# A helical minibinder against an Anaerolineae STAS/SEC14 domain-containing protein

Target, the STAS/SEC14 domain-containing protein: MDYQVGISSGCTYEMRDDGIAHFVFLNLKRDAVDVFVDTLKVIVQERVAAQQHSRTLVDASLLTMPTPYAVKRFQELVIDKPDKLRSSVAIITPSKMINTFTRTIFTRMPPDKKSHILLFNTEEEALLWLDARLEEVGP

Starting binder, 67 residues: SFEELIEEFLRAPPEELEETSARFTERFIDLRRAEARERGRPFSEARARRQGEMMAAVLEILRPMVQ

This is the structural model for those sequences.
Amino acid sequence: MDYQVGISSGCTYEMRDDGIAHFVFLNLKRDAVDVFVDTLKVIVQERVAAQQHSRTLVDASLLTMPTPYAVKRFQELVIDKPDKLRSSVAIITPSKMINTFTRTIFTRMPPDKKSHILLFNTEEEALLWLDARLEEVGP
Amino acid sequence: SFEELIEEFLRAPPEELEETSARFTERFIDLRRAEARERGRPFSEARARRQGEMMAAVLEILRPMVQ
Repeated sequence: MDYQVGISSGCTYEMRDDGIAHFVFLNLKRDAVDVFVDTLKVIVQERVAAQQHSRTLVDASLLTMPTPYAVKRFQELVIDKPDKLRSSVAIITPSKMINTFTRTIFTRMPPDKKSHILLFNTEEEALLWLDARLEEVGP
Repeated sequence: SFEELIEEFLRAPPEELEETSARFTERFIDLRRAEARERGRPFSEARARRQGEMMAAVLEILRPMVQ
């Protein structure tokens, strides 16, 4: 198994055999956020160039609180999203605070900026939705 | 509710940020105090204040995207 194992970093990345980009946050320190944002930008560019559906699984189950830096970098991802990107992002977060915060923000966002980003309590539910998205949207 | 606090923050005029952030923080502290009491857990006003101030800062960063 050839991970980019981040025992020394707060965010790990693995491309799964089924084509889902899998990220696990251990914390929201700046370097963890930067690993996530910078890696996902590369993946997204590759998916757009290949005209492929970008499916992403983000395990945020250890996180309890958003931070200003994280939100700023995540906002940059949304603003800089390529027009032709077909994307499905599943976020695992059992935190009630993060769930309420994120859902409330999404309610006030334009549909094209929030589309196909969903929150789940468990990895199983997230993967089922990503499978459904693959069926709906195609590879 | 936390949802109502967020929506009130986002509807407030941006030029009133200092007052809006202070009000959000005090109400956030009240929410965290009530949650701690309900769950029988210790409550730290200092930690709740730091969290409220952090959340207000996060909301101000997001304001251009959600309005």

The site spans two helical stretches of the target. One carries Pro68, Val71, Lys72 and Gln75, preceded by a loop with Met65, Pro66 and Thr67. The other carries Met97, Thr100, Phe101, Thr104, Ile105 and Arg108. Binder helix 3 touches both, helix 1 lies along the second, and helix 2 reaches Met97.

All structures and effects described here come from computational prediction, not measurement. Each variant is made from, and compared with, the best design so far, called the template.

## The end of helix 3 and its surroundings

Leu59Met + Val66Tyr is predicted to be neutral, so the starting design remains the template. Methionine keeps the leucine's contact with target Phe101. Tyrosine still meets target Arg108, adds Ile105 and Met109, and hydrogen-bonds to the Ile105 backbone. Losses elsewhere, including binder Ile61's backbone hydrogen bond to target Gln75, may offset these gains.

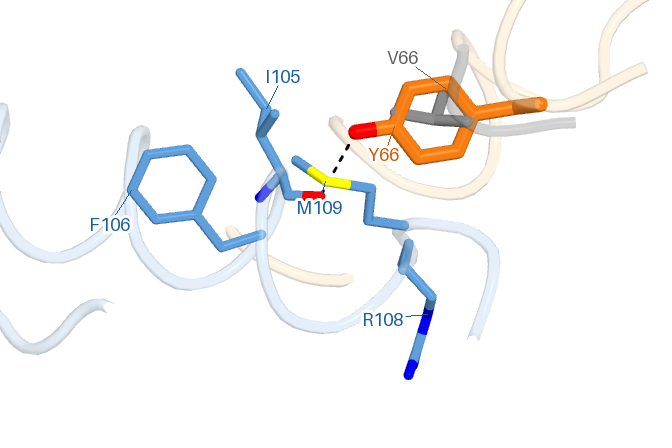
Val66Tyr beside target Ile105, Arg108 and Met109, with the old side chain gray, the new one orange and target residues blue. Dashes in these pictures mark polar contacts in a single prediction; the text counts only contacts that most of the models share.

Glu53Arg + Ile61Thr leaves predicted binding about the same and is not kept. Position 53 makes no lasting contact with either charge. At 61, threonine keeps target Lys72, trades Pro68 for Val71 and loses the backbone hydrogen bond to Gln75, suggesting some tolerance for a smaller branched residue.

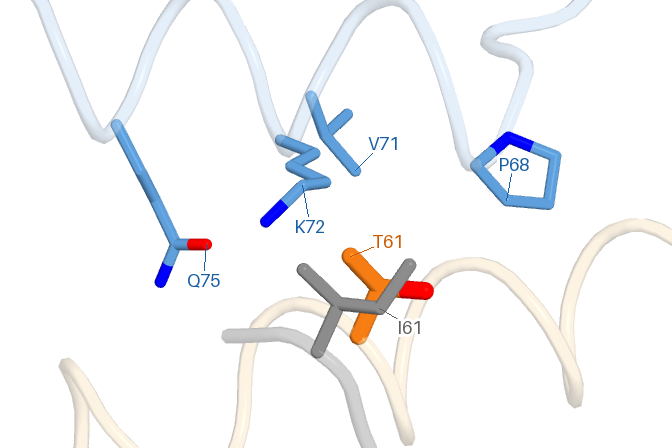
Ile61Thr with target Pro68, Val71, Lys72 and Gln75.

Glu3Arg + Ile61Val outperforms the template in silico and takes its place. Residue 3 shifts from target Thr100 to Thr104. Valine reaches target Val71, as threonine does, but retains Pro68, Lys72 and the backbone bond to Gln75. A compact nonpolar side chain may fit this spot well, although the arginine could equally be responsible.

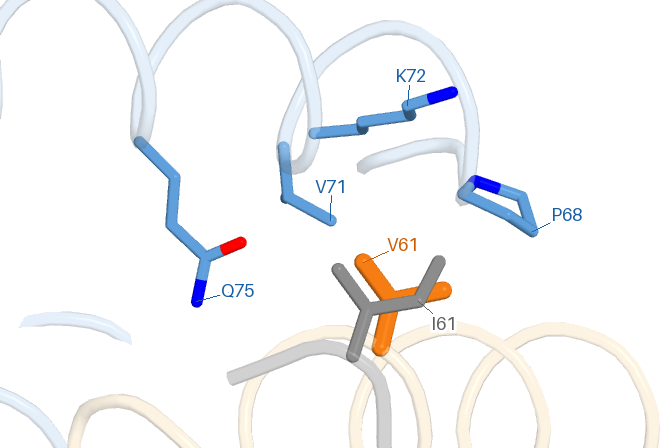
Ile61Val with target Pro68, Val71, Lys72 and Gln75.

## Around target Met97 and Pro68

Phe28Arg + Met54Ile is predicted to weaken binding greatly. In the template, Phe28 rests on target Met97, and Met54 on target Met65 and Pro68. The variant cannot be placed reliably, so its contacts are unknown. A charge beside Met97 or a stiffer, β-branched residue at 54 could each disturb nonpolar packing.

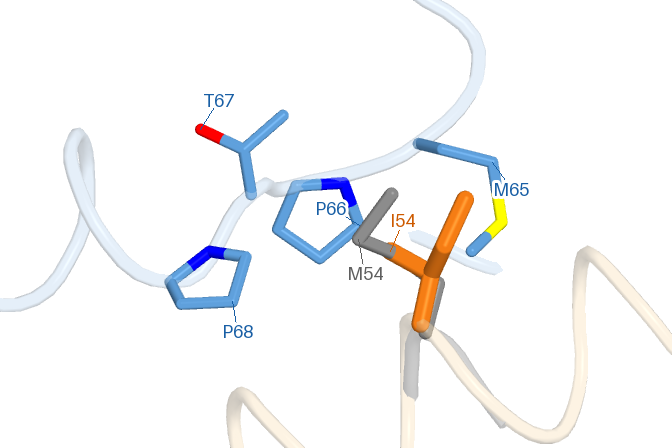
Met54Ile laid onto the template's pose, beside target Met65, Pro66, Thr67 and Pro68.

Phe2Val + Phe28Asn underperforms by a wide margin in silico. Binder Phe2 lies against target Met97, Thr100 and Phe101, which valine only grazes, and Asn28 lets go of Met97. Removing both rings probably uncovers this hydrophobic patch, though their separate shares are unknown.

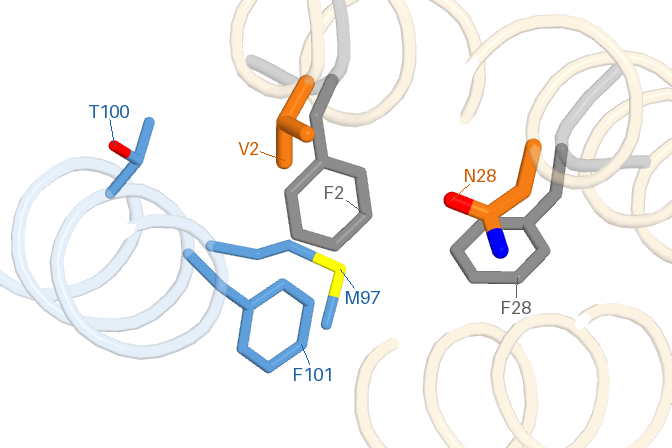
Phe2Val + Phe28Asn with target Met97, Thr100 and Phe101.

Val58Ser + Gln67Asn is predicted to strengthen binding, and both replacements carry forward. Valine touches target Pro66, Thr67, Pro68, Val71 and Phe101, whereas serine keeps only Pro66 and Val71. Neither amide at 67 engages the target steadily. Binder Met54 picks up target Thr67, but the contacts do not really explain the gain.

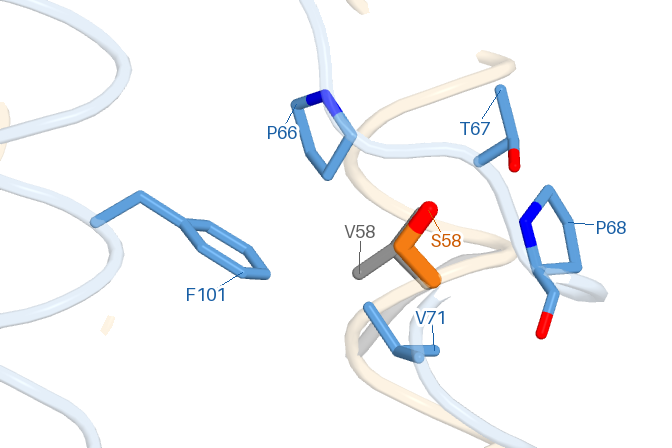
Val58Ser among target Pro66, Thr67, Pro68, Val71 and Phe101.

## Helix 3 against target Phe101 and Gln75

Glu7Gln + Leu62His is predicted to be strongly deleterious. Residue 7 is marginal to the interface before and after. Binder Leu62 sits among target Val71, Phe101 and Ile105; histidine keeps Ile105 but leaves the others and hydrogen-bonds to Gln75. A polar ring seems poorly suited to this hydrophobic surface, even with a bonding partner.

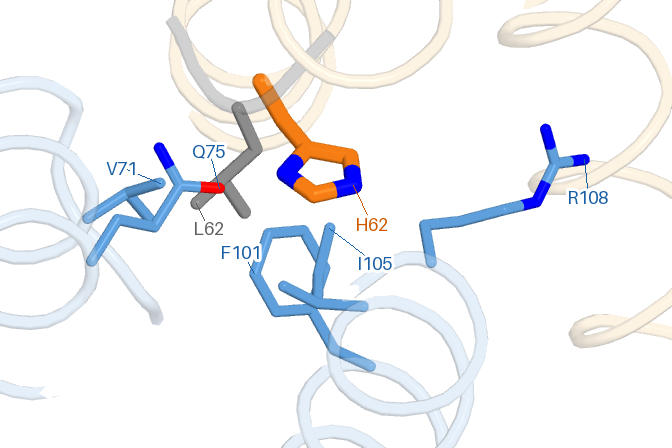
Leu62His with target Val71, Gln75, Phe101 and Ile105.

With Leu62Ala + Val66Ile, the predicted effect is neutral and the template stands. Alanine retains only target Ile105, and Ile66 only Arg108. Meanwhile binder Ser58 reaches target Phe101, and binder Val61 regains its backbone bond to Gln75, perhaps in compensation. Lost leucine contacts alone therefore seem insufficient to explain the histidine variant.

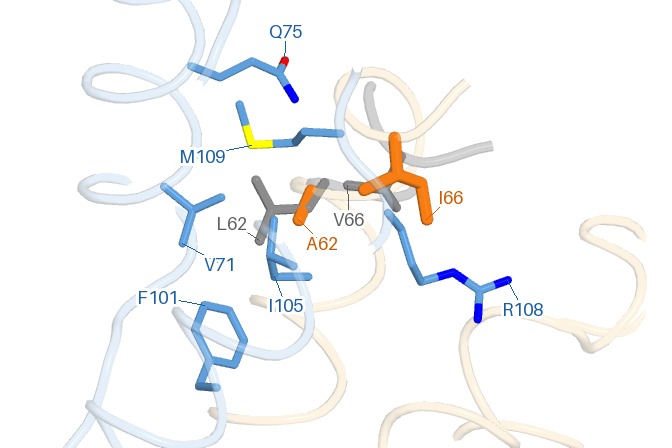
Leu62Ala + Val66Ile with target Val71, Phe101, Ile105 and Arg108.

Met55Leu + Met65Phe is predicted to stabilize the complex and becomes the template. Leu55 preserves the contacts with target Met65, Pro66, Met97 and Phe101. The binder's Phe65 stays on target Gln75 and exchanges Met109 for Ile79. Both new side chains are less flexible than methionine, so either might supply hydrophobic packing at a lower cost in ordering.

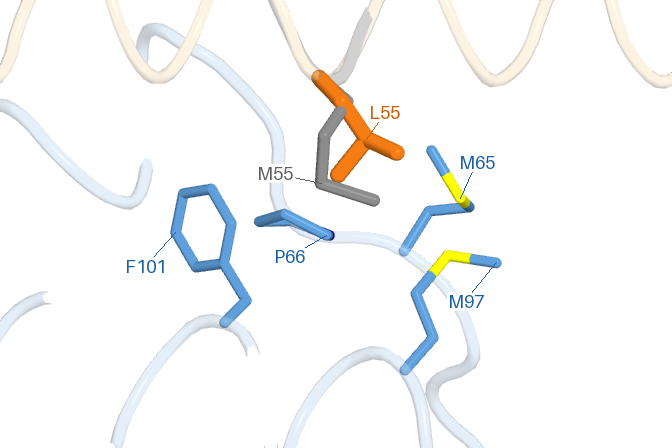
Met55Leu with target Met65, Pro66, Met97 and Phe101.

The Ile6Asn + Leu62Trp variant is predicted to bind far worse. No dependable arrangement of the complex emerges. In the template, Ile6 covers target Phe101 and Thr104, while Leu62 meets Val71, Gln75, Phe101 and Ile105. Asparagine would bring a polar group to Phe101, and tryptophan may be too bulky for its space.

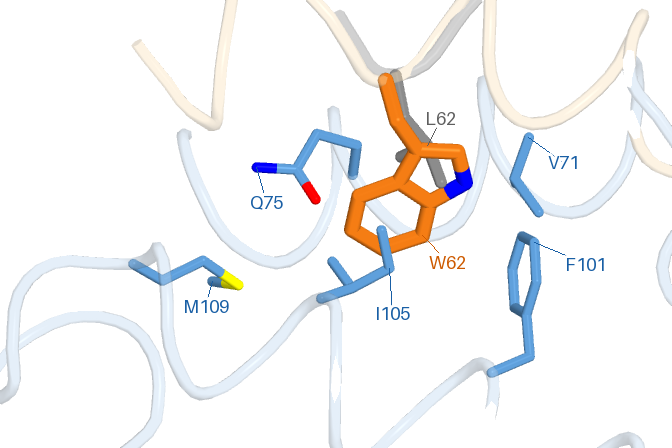
Leu62Trp laid onto the template's pose, with target Val71, Gln75, Phe101 and Ile105.

Gln51Phe + Phe65Ile underperforms in silico. Residue 51 touches target Met65 either way, and Ile65 keeps target Gln75 and Ile79 while adding Val78. The cost may be indirect, since binder Leu55 loses target Met97 and binder Leu62 loses Gln75.

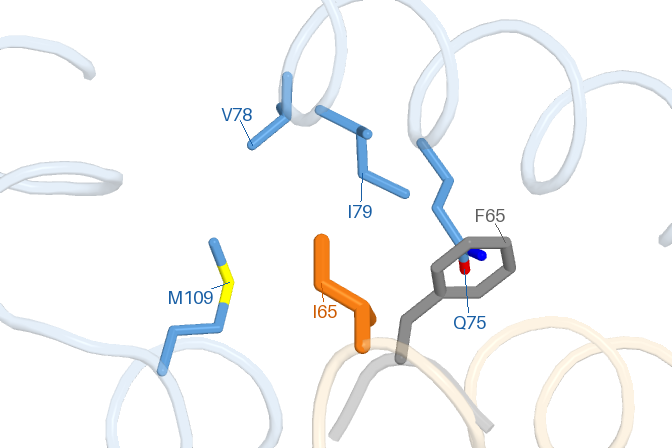
Phe65Ile with target Gln75, Val78, Ile79 and Met109.

Leu10Trp + Phe65Asn is predicted to destabilize the complex severely. Tryptophan extends the contact at 10 from target Arg108 to Thr104 and Ile105 as well, but Asn65 no longer holds Gln75 or Ile79. Losing that hydrophobic support is a plausible cause, though the larger residue at 10 may also contribute.

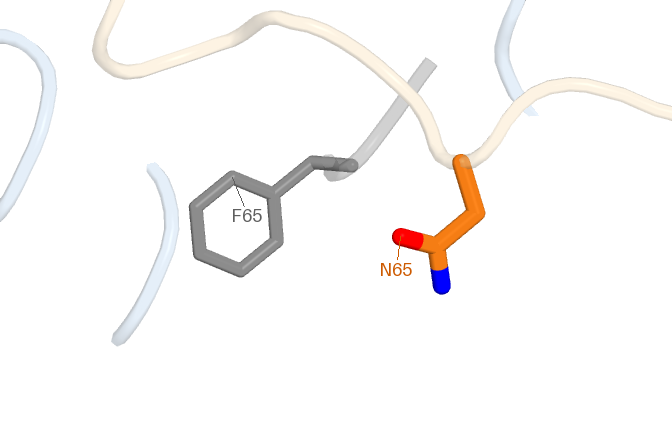
Phe65Asn with the old binder laid onto the new pose, and no target residue near enough to draw.

## Helix 1 and the middle of helix 3

For Ile6His + Glu7Asn, the prediction is much weaker binding. The template's Ile6 lies on target Phe101 and Thr104, and its Glu7 now touches Thr104 and forms a salt bridge with Arg108. The variant's placement is too uncertain to read, but giving up both an aliphatic side chain and a charge pair could loosen helix 1.

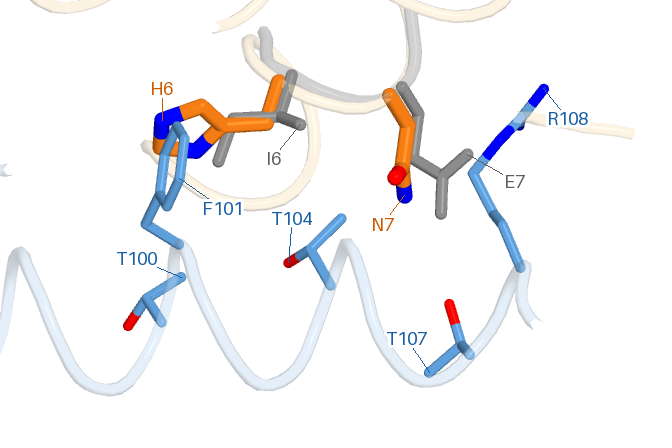
Ile6His + Glu7Asn laid onto the template's pose, with target Phe101, Thr104 and Arg108.

Glu15Gly + Ser58Val is predicted to be highly deleterious. Binder Glu15 is a loop residue without steady target contact, Ser58 touches target Val71, and the variant yields no trustworthy pose. Earlier templates accommodate Val58, so valine is not inherently unsuitable. Glycine may loosen the binder's fold, or valine may fit less well alongside Leu55 and Phe65.

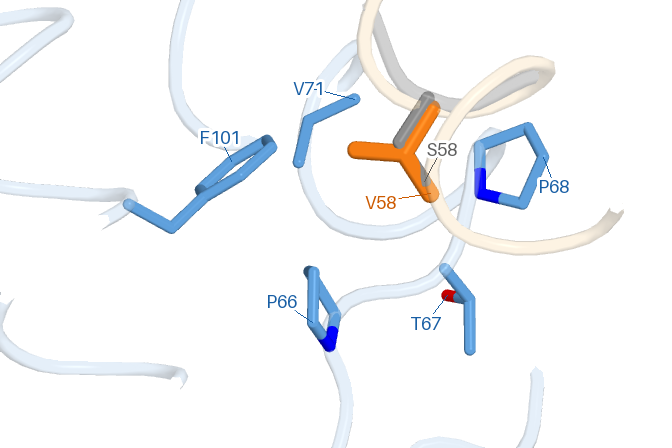
Ser58Val laid onto the template's pose, with target Pro66, Pro68, Val71 and Phe101.

Arg11Thr + Ser58Gln underperforms heavily in silico. Residue 11 only brushes target Arg108 in either form. Glutamine keeps target Val71, but binder Val61 loses Pro68 and Val71, and binder Leu55 loses Met97. The longer side chain may be propping helix 3 away from the surface.

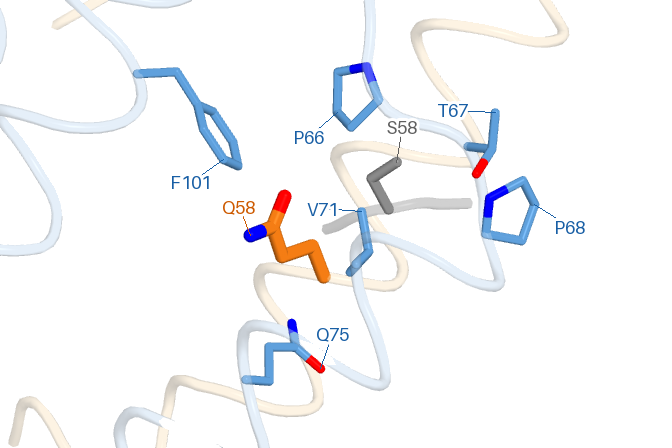
Ser58Gln with target Pro66, Pro68, Val71, Gln75 and Phe101.

Phe2Asp + Glu7Gln is predicted to bind worse. Aspartate keeps target Met97 but loses Thr100 and Phe101, while Gln7 gives up the Arg108 salt bridge and only skims Thr104. Either lost aromatic packing or lost charge pairing could account for the decline.

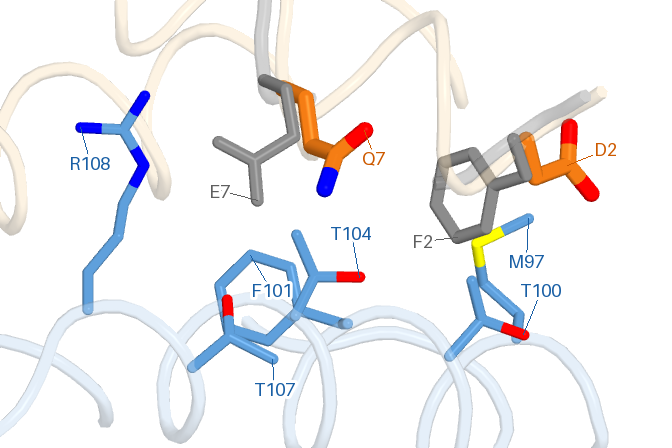
Phe2Asp + Glu7Gln with target Met97, Thr100, Phe101, Thr104 and Arg108.

## The whole interface

The best design carries Glu3Arg + Met55Leu + Val58Ser + Ile61Val + Met65Phe + Gln67Asn. It is predicted to bind far better than the start, with a confidently modelled interface.

Its sequence: SFRELIEEFLRAPPEELEETSARFTERFIDLRRAEARERGRPFSEARARRQGEMLAASLEVLRPFVN

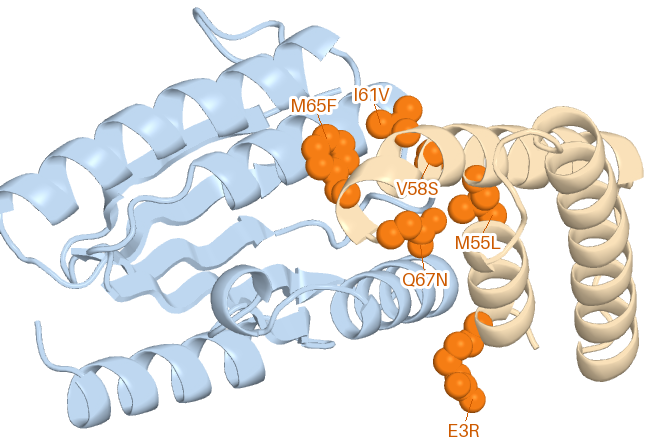
The final complex, with the target pale blue, the binder pale orange and side chains that differ from the start as orange spheres.

The predictions favor hydrophobic cover over target Met97 and Phe101, supplied by binder Phe2, Ile6, Phe28, Leu55, Leu59 and Leu62. Along the target stretch from Met65 to Ile79, they favor binder Met54, a small residue such as serine at 58, a compact valine at 61 and phenylalanine at 65. At the polar edge, target Arg108 is met by a salt bridge from binder Glu7 and a hydrogen bond from Asn67. Because the replacements come in pairs, each individual preference remains an inference.

The predictions disfavor small or polar substitutes for the binder's rings at 2, 28 and 65, polar residues at 6, and a long side chain at 58. Position 62 appears to accept leucine or alanine, whereas variants with histidine or tryptophan there fare poorly. Added bulk or an extra hydrogen bond offers no assured gain: the favored designs have side chains sized to let helices 1 and 3 lie against the target together.